Researcher: The target is the bacterial large ribosomal subunit protein bL17: MRHRVPGHHLNRAADQKKALMRALSTELLRHDEIETTLAKAKAVQAVAERLITKGKHGSGVGDYKALYEKAKNGDVEAAKNVARVVHLRRQVSAFVYDKDVVKRVFDEIAPRYKERQGGYTRIIKIGPRRGDNTEMALIQLV

The starting nanobody, numbered sequentially along its chain, is: QVQLVESGGGLVQVGGSLRLSCVVSGSPFEYYSVGWYRQAPGKRREMVADITSDGTTEYAGSVKGRFTISRDNAKKTSYLQMNNVKPEDTGVYYCRLGRFLAYWGQGTQVTVSS

Backbone model:
């Protein structure tokens, strides 16, 4: 056994793809822009946009601290909103391990797209790379 | 291969002006963000200014209103216009292309003297 974990051979490709999508989406959300292969840019686009959508739903409730105080004082609608924010933050955190990037999604990125429904990223084809002629792309937050 | 060459550094008096240039080769320059950074002796490299591919700019608070970043995509060049310079602006200025797999220049020295 050199490079494989016994017992999970059939799921290894899916685990590697998930780890790649986590890494690429995290760096896109960290930097607003990354260069990668066209195939990887297309794959990460859906992942990144889903994460941004969760950030929008969680950041749209305004001041979380104020909502939390209302919920402690018996406000039922505030309690539902608090639970929704916590749930959405947990979902993003379960995929994006870097806490600074998660914070950025909710505090900076999601507010940027408050008035936009979808289409938070664009892919720019930048041509084949030297060596193996693989099609390269930039993916950017718009 | 992507190469970045900074120029225009040198000695400048307090309150004076200086224009830095960054010429980029070996890339489709027009699609990348461009940044200017600086590093004073004993300090970390810090962002000074950034310009996106579509021309949106961002500045560090310490230089806002005094420095202007621009780009000329036809010449594959970014400029940093430094006006009303202060002693605190002394350092090595670096050009950066891209953000994740960024390409860096060698740097150009700016020294502000009284």
């Amino acid at each position: 056994m050199r490079h494989r974990v016994p017992g999970h051979h059939l799921n290894r490709a899916a685990d590697q793809k998930k780890a790649l999508m986590r890494a690429l989406s995290t760096e896109l959300l960290r930097h607003d822009e990354i260069e990668t292969t066209l195939a990887k840019a297309k794959a990460v686009q859906a992942v990144a946009e889903r994460l941004i959508t969760k950030g929008k739903h969680g950041s749209g409730v305004g001041d979380y601290k104020a909502l939390y105080e209302k919920a402690k004082n018996g406000d039922v609608e505030a309690a539902k909103n608090v639970a929704r924010v916590v749930h959405l933050r947990r979902q993003v955190s379960a995929f994006v391990y870097d806490k600074d990037v998660v914070k950025r999604v909710f505090d900076e990125i999601a507010p940027r797209y408050k008035e936009r429904q979808g289409g938070y990223t664009r892919i720019i084809k930048i041509g084949p790379r030297r060596g193996d002629n693989t099609e390269m792309a930039l993916i950017q937050l718009v | 291969q992507v190469q970045l060459v900074e120029s225009g550094g040198g000695l400048v008096q307090v309150g004076g002006s200086l224009r830095l240039s960054c010429v980029v080769s070996g890339s489709p320059f027009e699609y990348y963000s461009v940044g200017w950074y600086r590093q004073a002796p004993g300090k970390r490299r810090e962002m000074v200014a950034d310009i996106t591919s579509d021309g949106t700019t961002e500045y560090a608070g310490s230089v806002k209103g005094r420095f202007t970043i621009s780009r000329d995509n036809a010449k594959k060049t970014s400029y940093l216009q430094m006006n009303n310079v202060k002693p605190e602006d002394t350092g090595v200025y670096y050009c950066r292309l891209g953000r994740f797999l960024a390409y860096w220049g060698q740097g150009t020295q700016v020294t502000v003297s009284s």

All structures and binding effects discussed here are computed predictions, not measurements.

Is S33→Y, in the binder's CDR1, predicted to improve on the starting sequence?

Modeller: No, it is a large step backward. The binder's S33 makes two hydrogen bonds to target E33, one involving the backbone, whereas the mutant has no reliable binding pose. Tyrosine keeps a hydroxyl but holds it at the end of a bulky ring, probably too far out for such a close pairing.

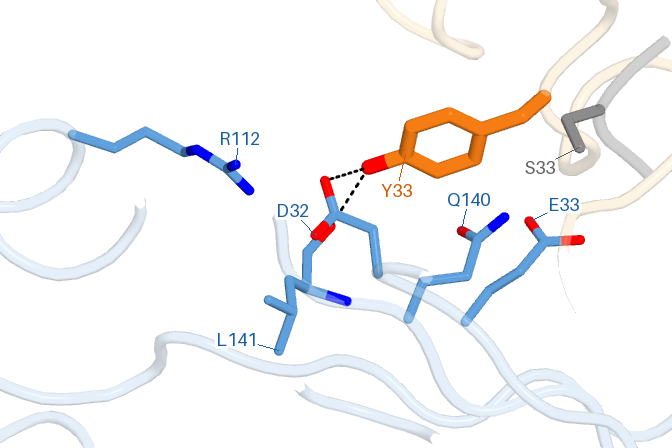
Binder S33→Y near target D32, E33 and Q140, with the old side chain gray, the new one orange and target residues blue. The close-ups each come from a single predicted structure, whose polar contacts are dashed; the text follows the consensus of the predictions, so the two can differ.

Researcher: Is the predicted effect of Y31→F + Y32→F + R99→G + L101→A on affinity positive, negative or null?

Modeller: Strongly negative, and the complex becomes uncertain. In the parent sequence, CDR1's Y32 hydrogen-bonds to target E35, which takes a hydroxyl that phenylalanine lacks. CDR3's R99 lies against target H31, hydrogen-bonds to its backbone and forms a salt bridge with target D32, while glycine has no side chain to offer. Either loss could matter, but they cannot be separated from the other substitutions.

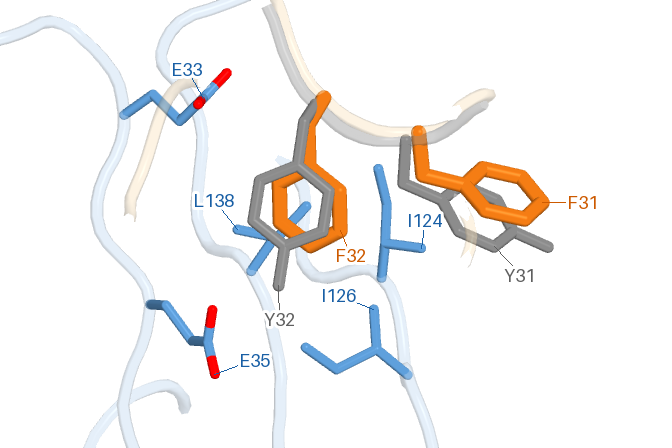
Binder Y31→F + Y32→F, overlaid on the parent pose, near target E35, I124 and L138.

Researcher: Does Y31→L + Y32→R + S33→M + G98→D make a better or a worse binder?

Modeller: A far worse one is predicted, with no dependable pose. The binder's Y31 and Y32 normally rest on target I124 and L138, and both rings are gone, along with the S33 hydroxyl. Binder G98 only grazes target E33, but an aspartate there could bring like charges together. Any of these might contribute.

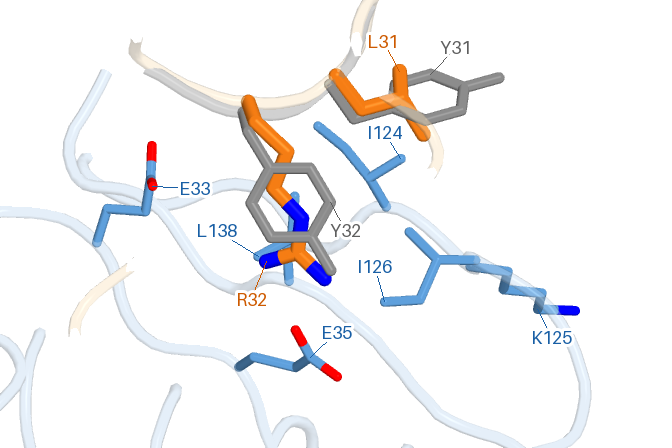
Binder Y31→L + Y32→R, overlaid on the parent pose, near target E33, E35, I124 and L138.

Researcher: Is Y31→E + S33→G + S53→D + F100→A expected to beat the parent sequence?

Modeller: No, it falls far behind and cannot be placed confidently on the target. F100, in the binder's CDR3, sits against target E27, H31 and I34, a surface too broad for alanine to cover. The mutant also puts a charge where binder Y31 meets the hydrophobic target I124, and removes the S33 side chain. The individual costs are unknown.

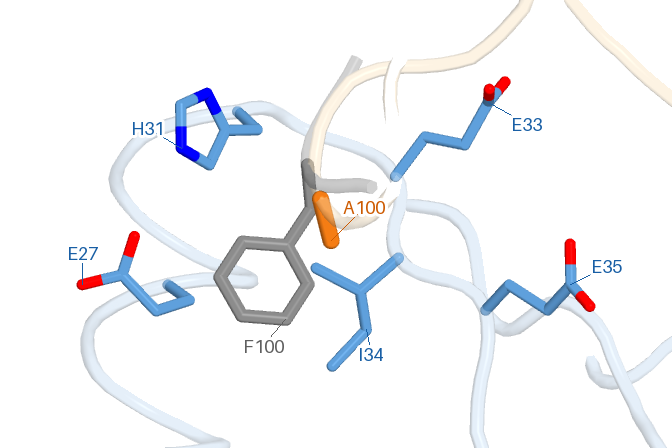
Binder F100→A, overlaid on the parent pose, near target E27, H31 and I34.

Researcher: What effect on affinity is predicted for R99→L alone?

Modeller: A large negative one. The binder's arginine engages target H31 and D32, but with leucine no convincing pose emerges. Leucine offers only nonpolar contact, so I infer that this position needs arginine's reach, its polar tip or both.

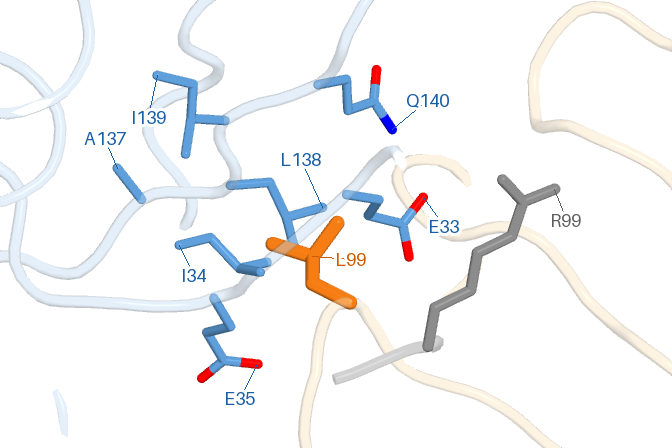
Binder R99→L, overlaid on the parent pose, with target E33, I34, E35 and L138.

Researcher: Is the binder better or worse with S53→D + R99→Y + F100→K + Y103→F?

Modeller: Much worse in the predictions, with an unresolved binding mode. Binder S53, in CDR2, only brushes target R122 and Q140, and binder Y103 does the same with target E35. The likelier trouble is that both CDR3 residues gripping target H31 are replaced. The mutant still has a ring and a positive charge there, in reverse order, but that does not suffice in this combination.

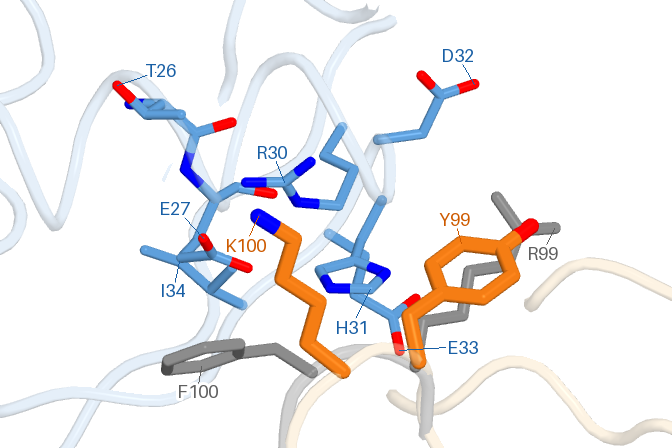
Binder R99→Y + F100→K, overlaid on the parent pose, near target E27, H31, D32 and I34.

Researcher: Is Y31→I predicted to be an improvement?

Modeller: No, it is a major setback, and its pose is unreliable. The binder's Y31 leans on target I124 and has a backbone hydrogen bond to target Q140. Isoleucine is hydrophobic and has the same backbone atoms, yet that is not enough. The flat ring may fit better, or isoleucine's branching near the backbone may distort CDR1.

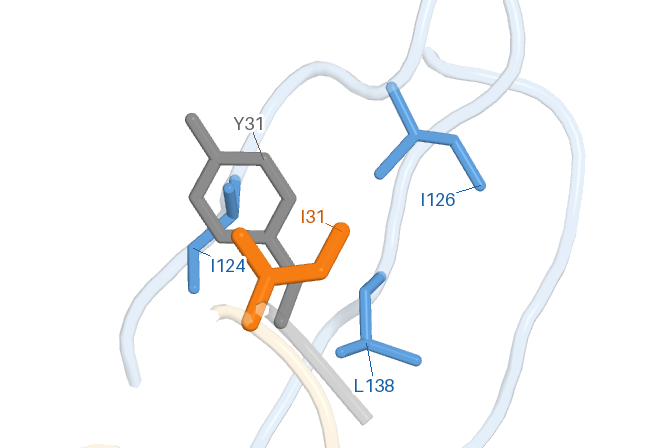
Binder Y31→I near target I124, I126 and L138.

Researcher: Which way does Y31→M + Y32→V + D54→Y + R99→T move the computed affinity?

Modeller: Sharply down, leaving no trustworthy complex. The binder gives up the rings that cover target I124 and L138, the hydroxyl that bonds to target E35, and the arginine at target H31. It also loses D54, a CDR2 acid in faint contact with target R122. Replacing R99 has already been very costly by itself, so this says little about the other three.

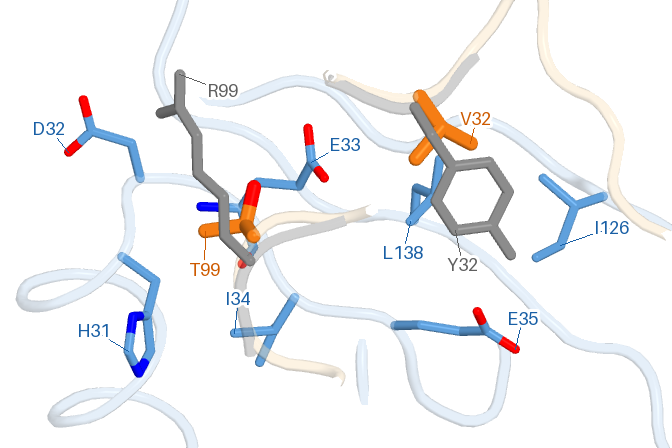
Binder R99→T + Y32→V, overlaid on the parent pose, near target H31, D32, E35 and L138.

Researcher: Does A102→G, in CDR3, give a better or a worse binder?

Modeller: A better one, by prediction, and it becomes the parent sequence. Neither alanine nor glycine has a steady target contact here, and the salt bridge from binder R99 to target D32 actually disappears, so this position's contacts do not explain the gain. Glycine permits backbone angles that alanine disfavors, which might let the loop settle more comfortably.

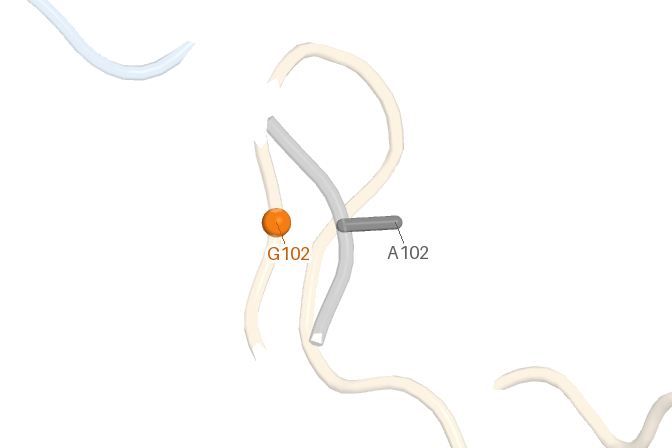
Binder A102→G, with no target residue near enough to be drawn.

Researcher: Is Y32→E + S53→T + R99→S + F100→W expected to improve on that parent sequence?

Modeller: No, it is far poorer, with no clear pose. In the parent, binder Y32 now lies against target E35 as well as L138, and binder S53 hydrogen-bonds to target R122. Glutamate at 32 could repel the very acid that tyrosine bonds to, and serine at 99 lacks arginine's length. Alongside those changes, the milder threonine and tryptophan substitutions cannot be judged.

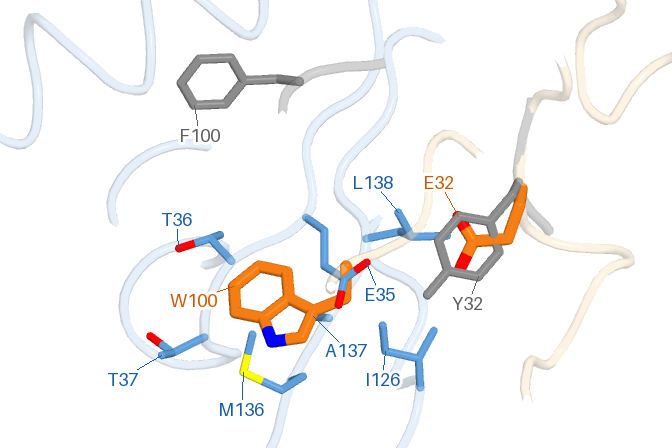
Binder F100→W + Y32→E, overlaid on the parent pose, with target E35, I126 and L138.

Researcher: Is the modelled effect of R99→M on affinity positive, negative or null?

Modeller: Heavily negative, and the binder no longer docks convincingly. Even without its salt bridge, the parent's R99 still presses against target H31 and hydrogen-bonds to its backbone. Methionine mimics arginine's flexible stem but has no donor at its tip, which suggests that packing alone is insufficient.

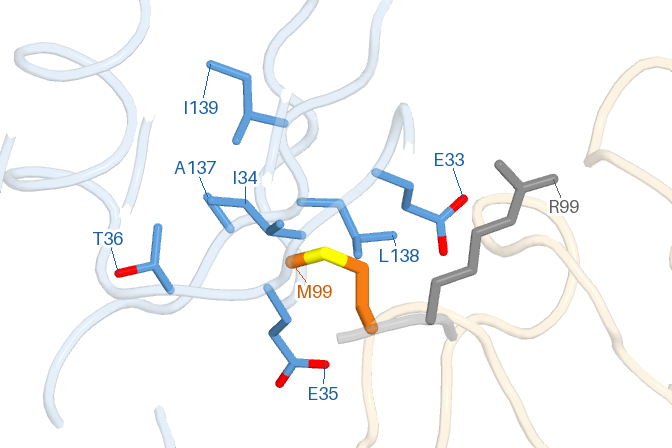
Binder R99→M, overlaid on the parent pose, with target E33, I34, E35 and L138.

Researcher: And does R99→Q make the binder better or worse?

Modeller: Far worse, the predictions say, again without a settled pose. Glutamine can donate hydrogen bonds, but it is shorter than arginine and neutral. Taken with leucine and methionine, this suggests that the contact with target H31 depends on arginine's combination of length, donor groups and charge.

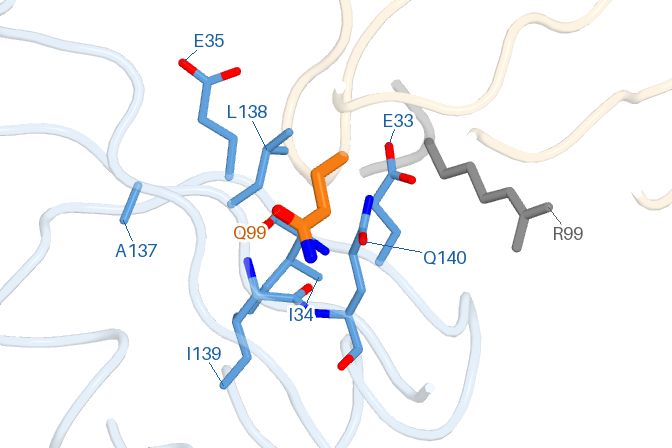
Binder R99→Q, overlaid on the parent pose, with target E33, I34, E35 and Q140.

Researcher: Is F100→Y a predicted improvement on the parent sequence?

Modeller: No, the two are roughly equal, so the parent stays. The binder's tyrosine covers target E27, H31 and I34 just as phenylalanine does. The shared ring seems to do the work, while the added hydroxyl is accommodated without making a new hydrogen bond to the target.

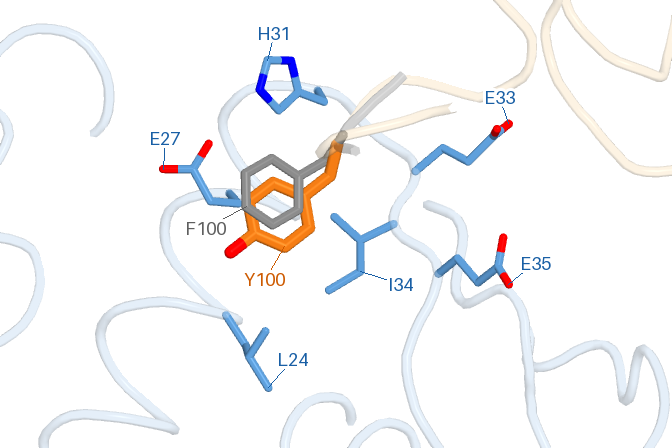
Binder F100→Y near target L24, E27, H31 and I34.

Researcher: How does P28→H, in CDR1, affect the predicted affinity?

Modeller: It lowers it greatly. Binder P28 rests on target I126, and so does histidine, so a lost contact does not account for the drop. Proline may hold the loop in a useful shape, or its compact nonpolar ring may suit isoleucine better than a polar ring does.

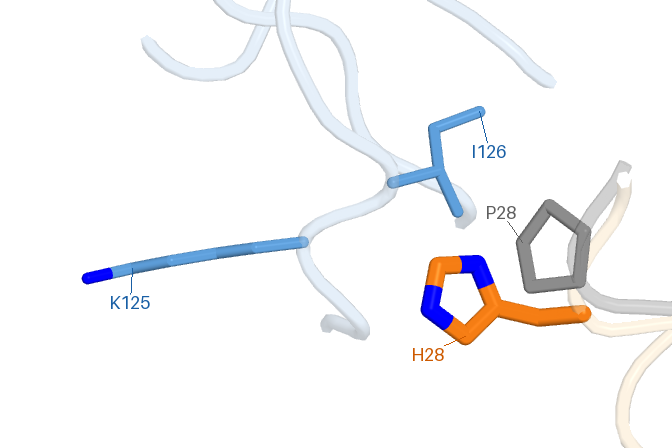
Binder P28→H near target K125 and I126.

Researcher: Does Y31→L + S33→F + S53→L + F100→M give a better or a worse binder?

Modeller: A much worse one is expected, and no pose stands out. The binder loses both serine hydroxyls, which sit at target E33 and R122, and trades the rings at target I124 and I34 for nonaromatic chains. Phenylalanine at 33 may crowd the site as tyrosine seems to, though nothing isolates it here.

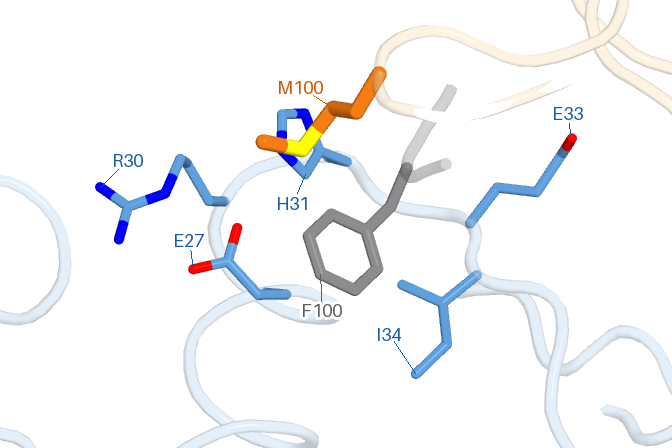
Binder F100→M, overlaid on the parent pose, near target E27, H31 and I34.

Researcher: Is P28→R + S33→Y + S53→K + F100→Y predicted to outdo the parent sequence?

Modeller: No, it is a long step back, with its placement in doubt. F100→Y is neutral alone, whereas S33→Y alone is very damaging in the starting sequence and could be enough here. In addition, the binder loses its proline at target I126, and lysine at 53 could repel target R122, to which serine hydrogen-bonds.

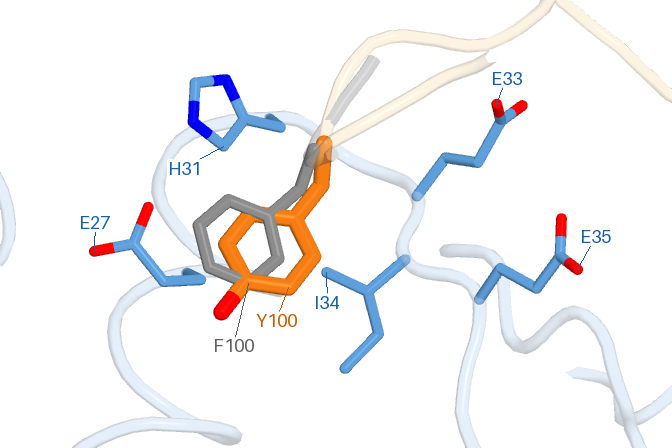
Binder F100→Y near target E27, H31, E33 and I34.

Researcher: Is S33→N positive, negative or null for modelled affinity?

Modeller: Markedly negative. The binder's serine bonds twice to target E33, while the asparagine mutant yields no credible pose. Asparagine is polar and only modestly larger, so this result and the tyrosine one suggest a tight requirement for serine's size and geometry.

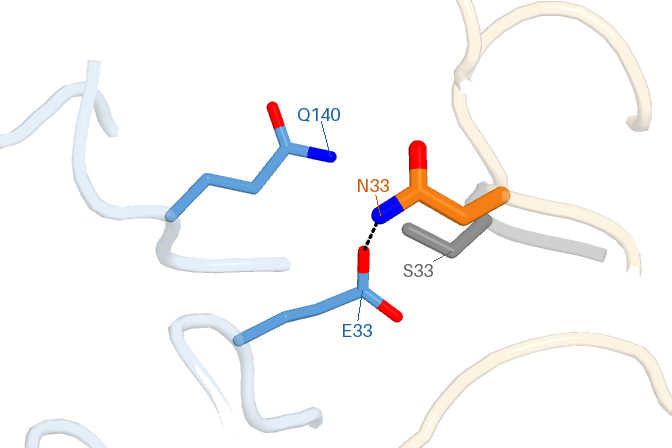
Binder S33→N near target E33 and Q140.

Researcher: Is the binder better or worse with E30→R + T56→V + F100→Y + L101→K?

Modeller: It is predicted to be better, and all four substitutions are kept. Binder Y100 retains the contacts with target E27, H31 and I34. Positions 30 in CDR1, 56 in CDR2 and 101 in CDR3 have no lasting target contact before or after, so their contacts leave the gain unexplained. The added positive charge might complement this patch's acids, or the loops might shift. F100→Y is neutral alone, and none of the others can be credited individually.

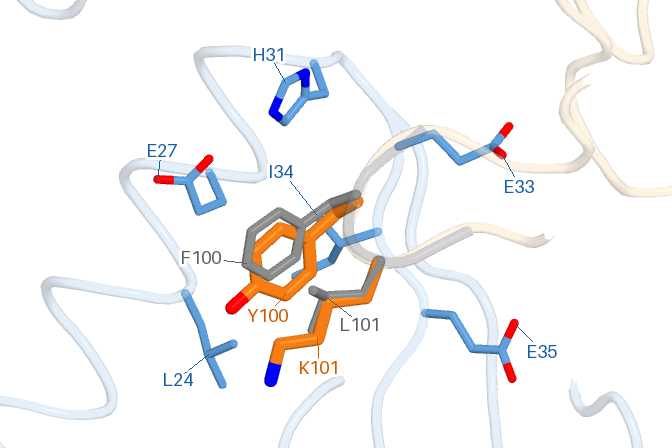
Binder F100→Y + L101→K near target E27, H31, I34 and E35.

Researcher: Which design is best overall?

Modeller: The one carrying E30→R + T56→V + F100→Y + L101→K + A102→G. It is predicted to bind far better than the start, with moderate confidence in its interface. Its sequence is: QVQLVESGGGLVQVGGSLRLSCVVSGSPFRYYSVGWYRQAPGKRREMVADITSDGVTEYAGSVKGRFTISRDNAKKTSYLQMNNVKPEDTGVYYCRLGRYKGYWGQGTQVTVSS

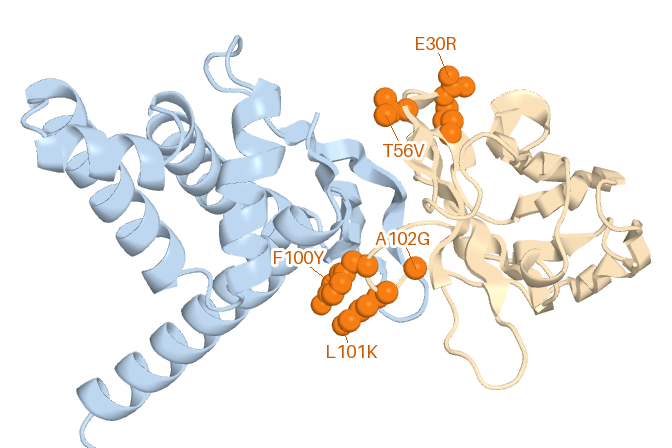
The whole final complex, with the target pale blue, the binder pale orange and side chains that differ from the start as orange spheres.

Researcher: What does this target want from a binder?

Modeller: The predictions favor keeping CDR1's contacts: proline at 28 against target I126, tyrosine at 31 on target I124 with its backbone bond to Q140, and a small serine at 33 for target E33. Tyrosine at 32 suits target E35 and L138, although it is never changed alone. In CDR3 they favor arginine at 99 for target H31, phenylalanine or tyrosine at 100 over target E27, H31 and I34, and glycine at 102.

The best design also has binder S53 hydrogen-bonded to target R122, binder D54 in a salt bridge with that arginine, and binder Y103 bonded to and resting on target E35. None of these is tested individually.

The predictions argue against enlarging binder S33, replacing R99, or putting histidine at 28 or isoleucine at 31, and even chemically plausible stand-ins fare poorly. Both predicted gains come from mutants that preserve the main contact residues' chemistry and alter loop positions with no steady target contact.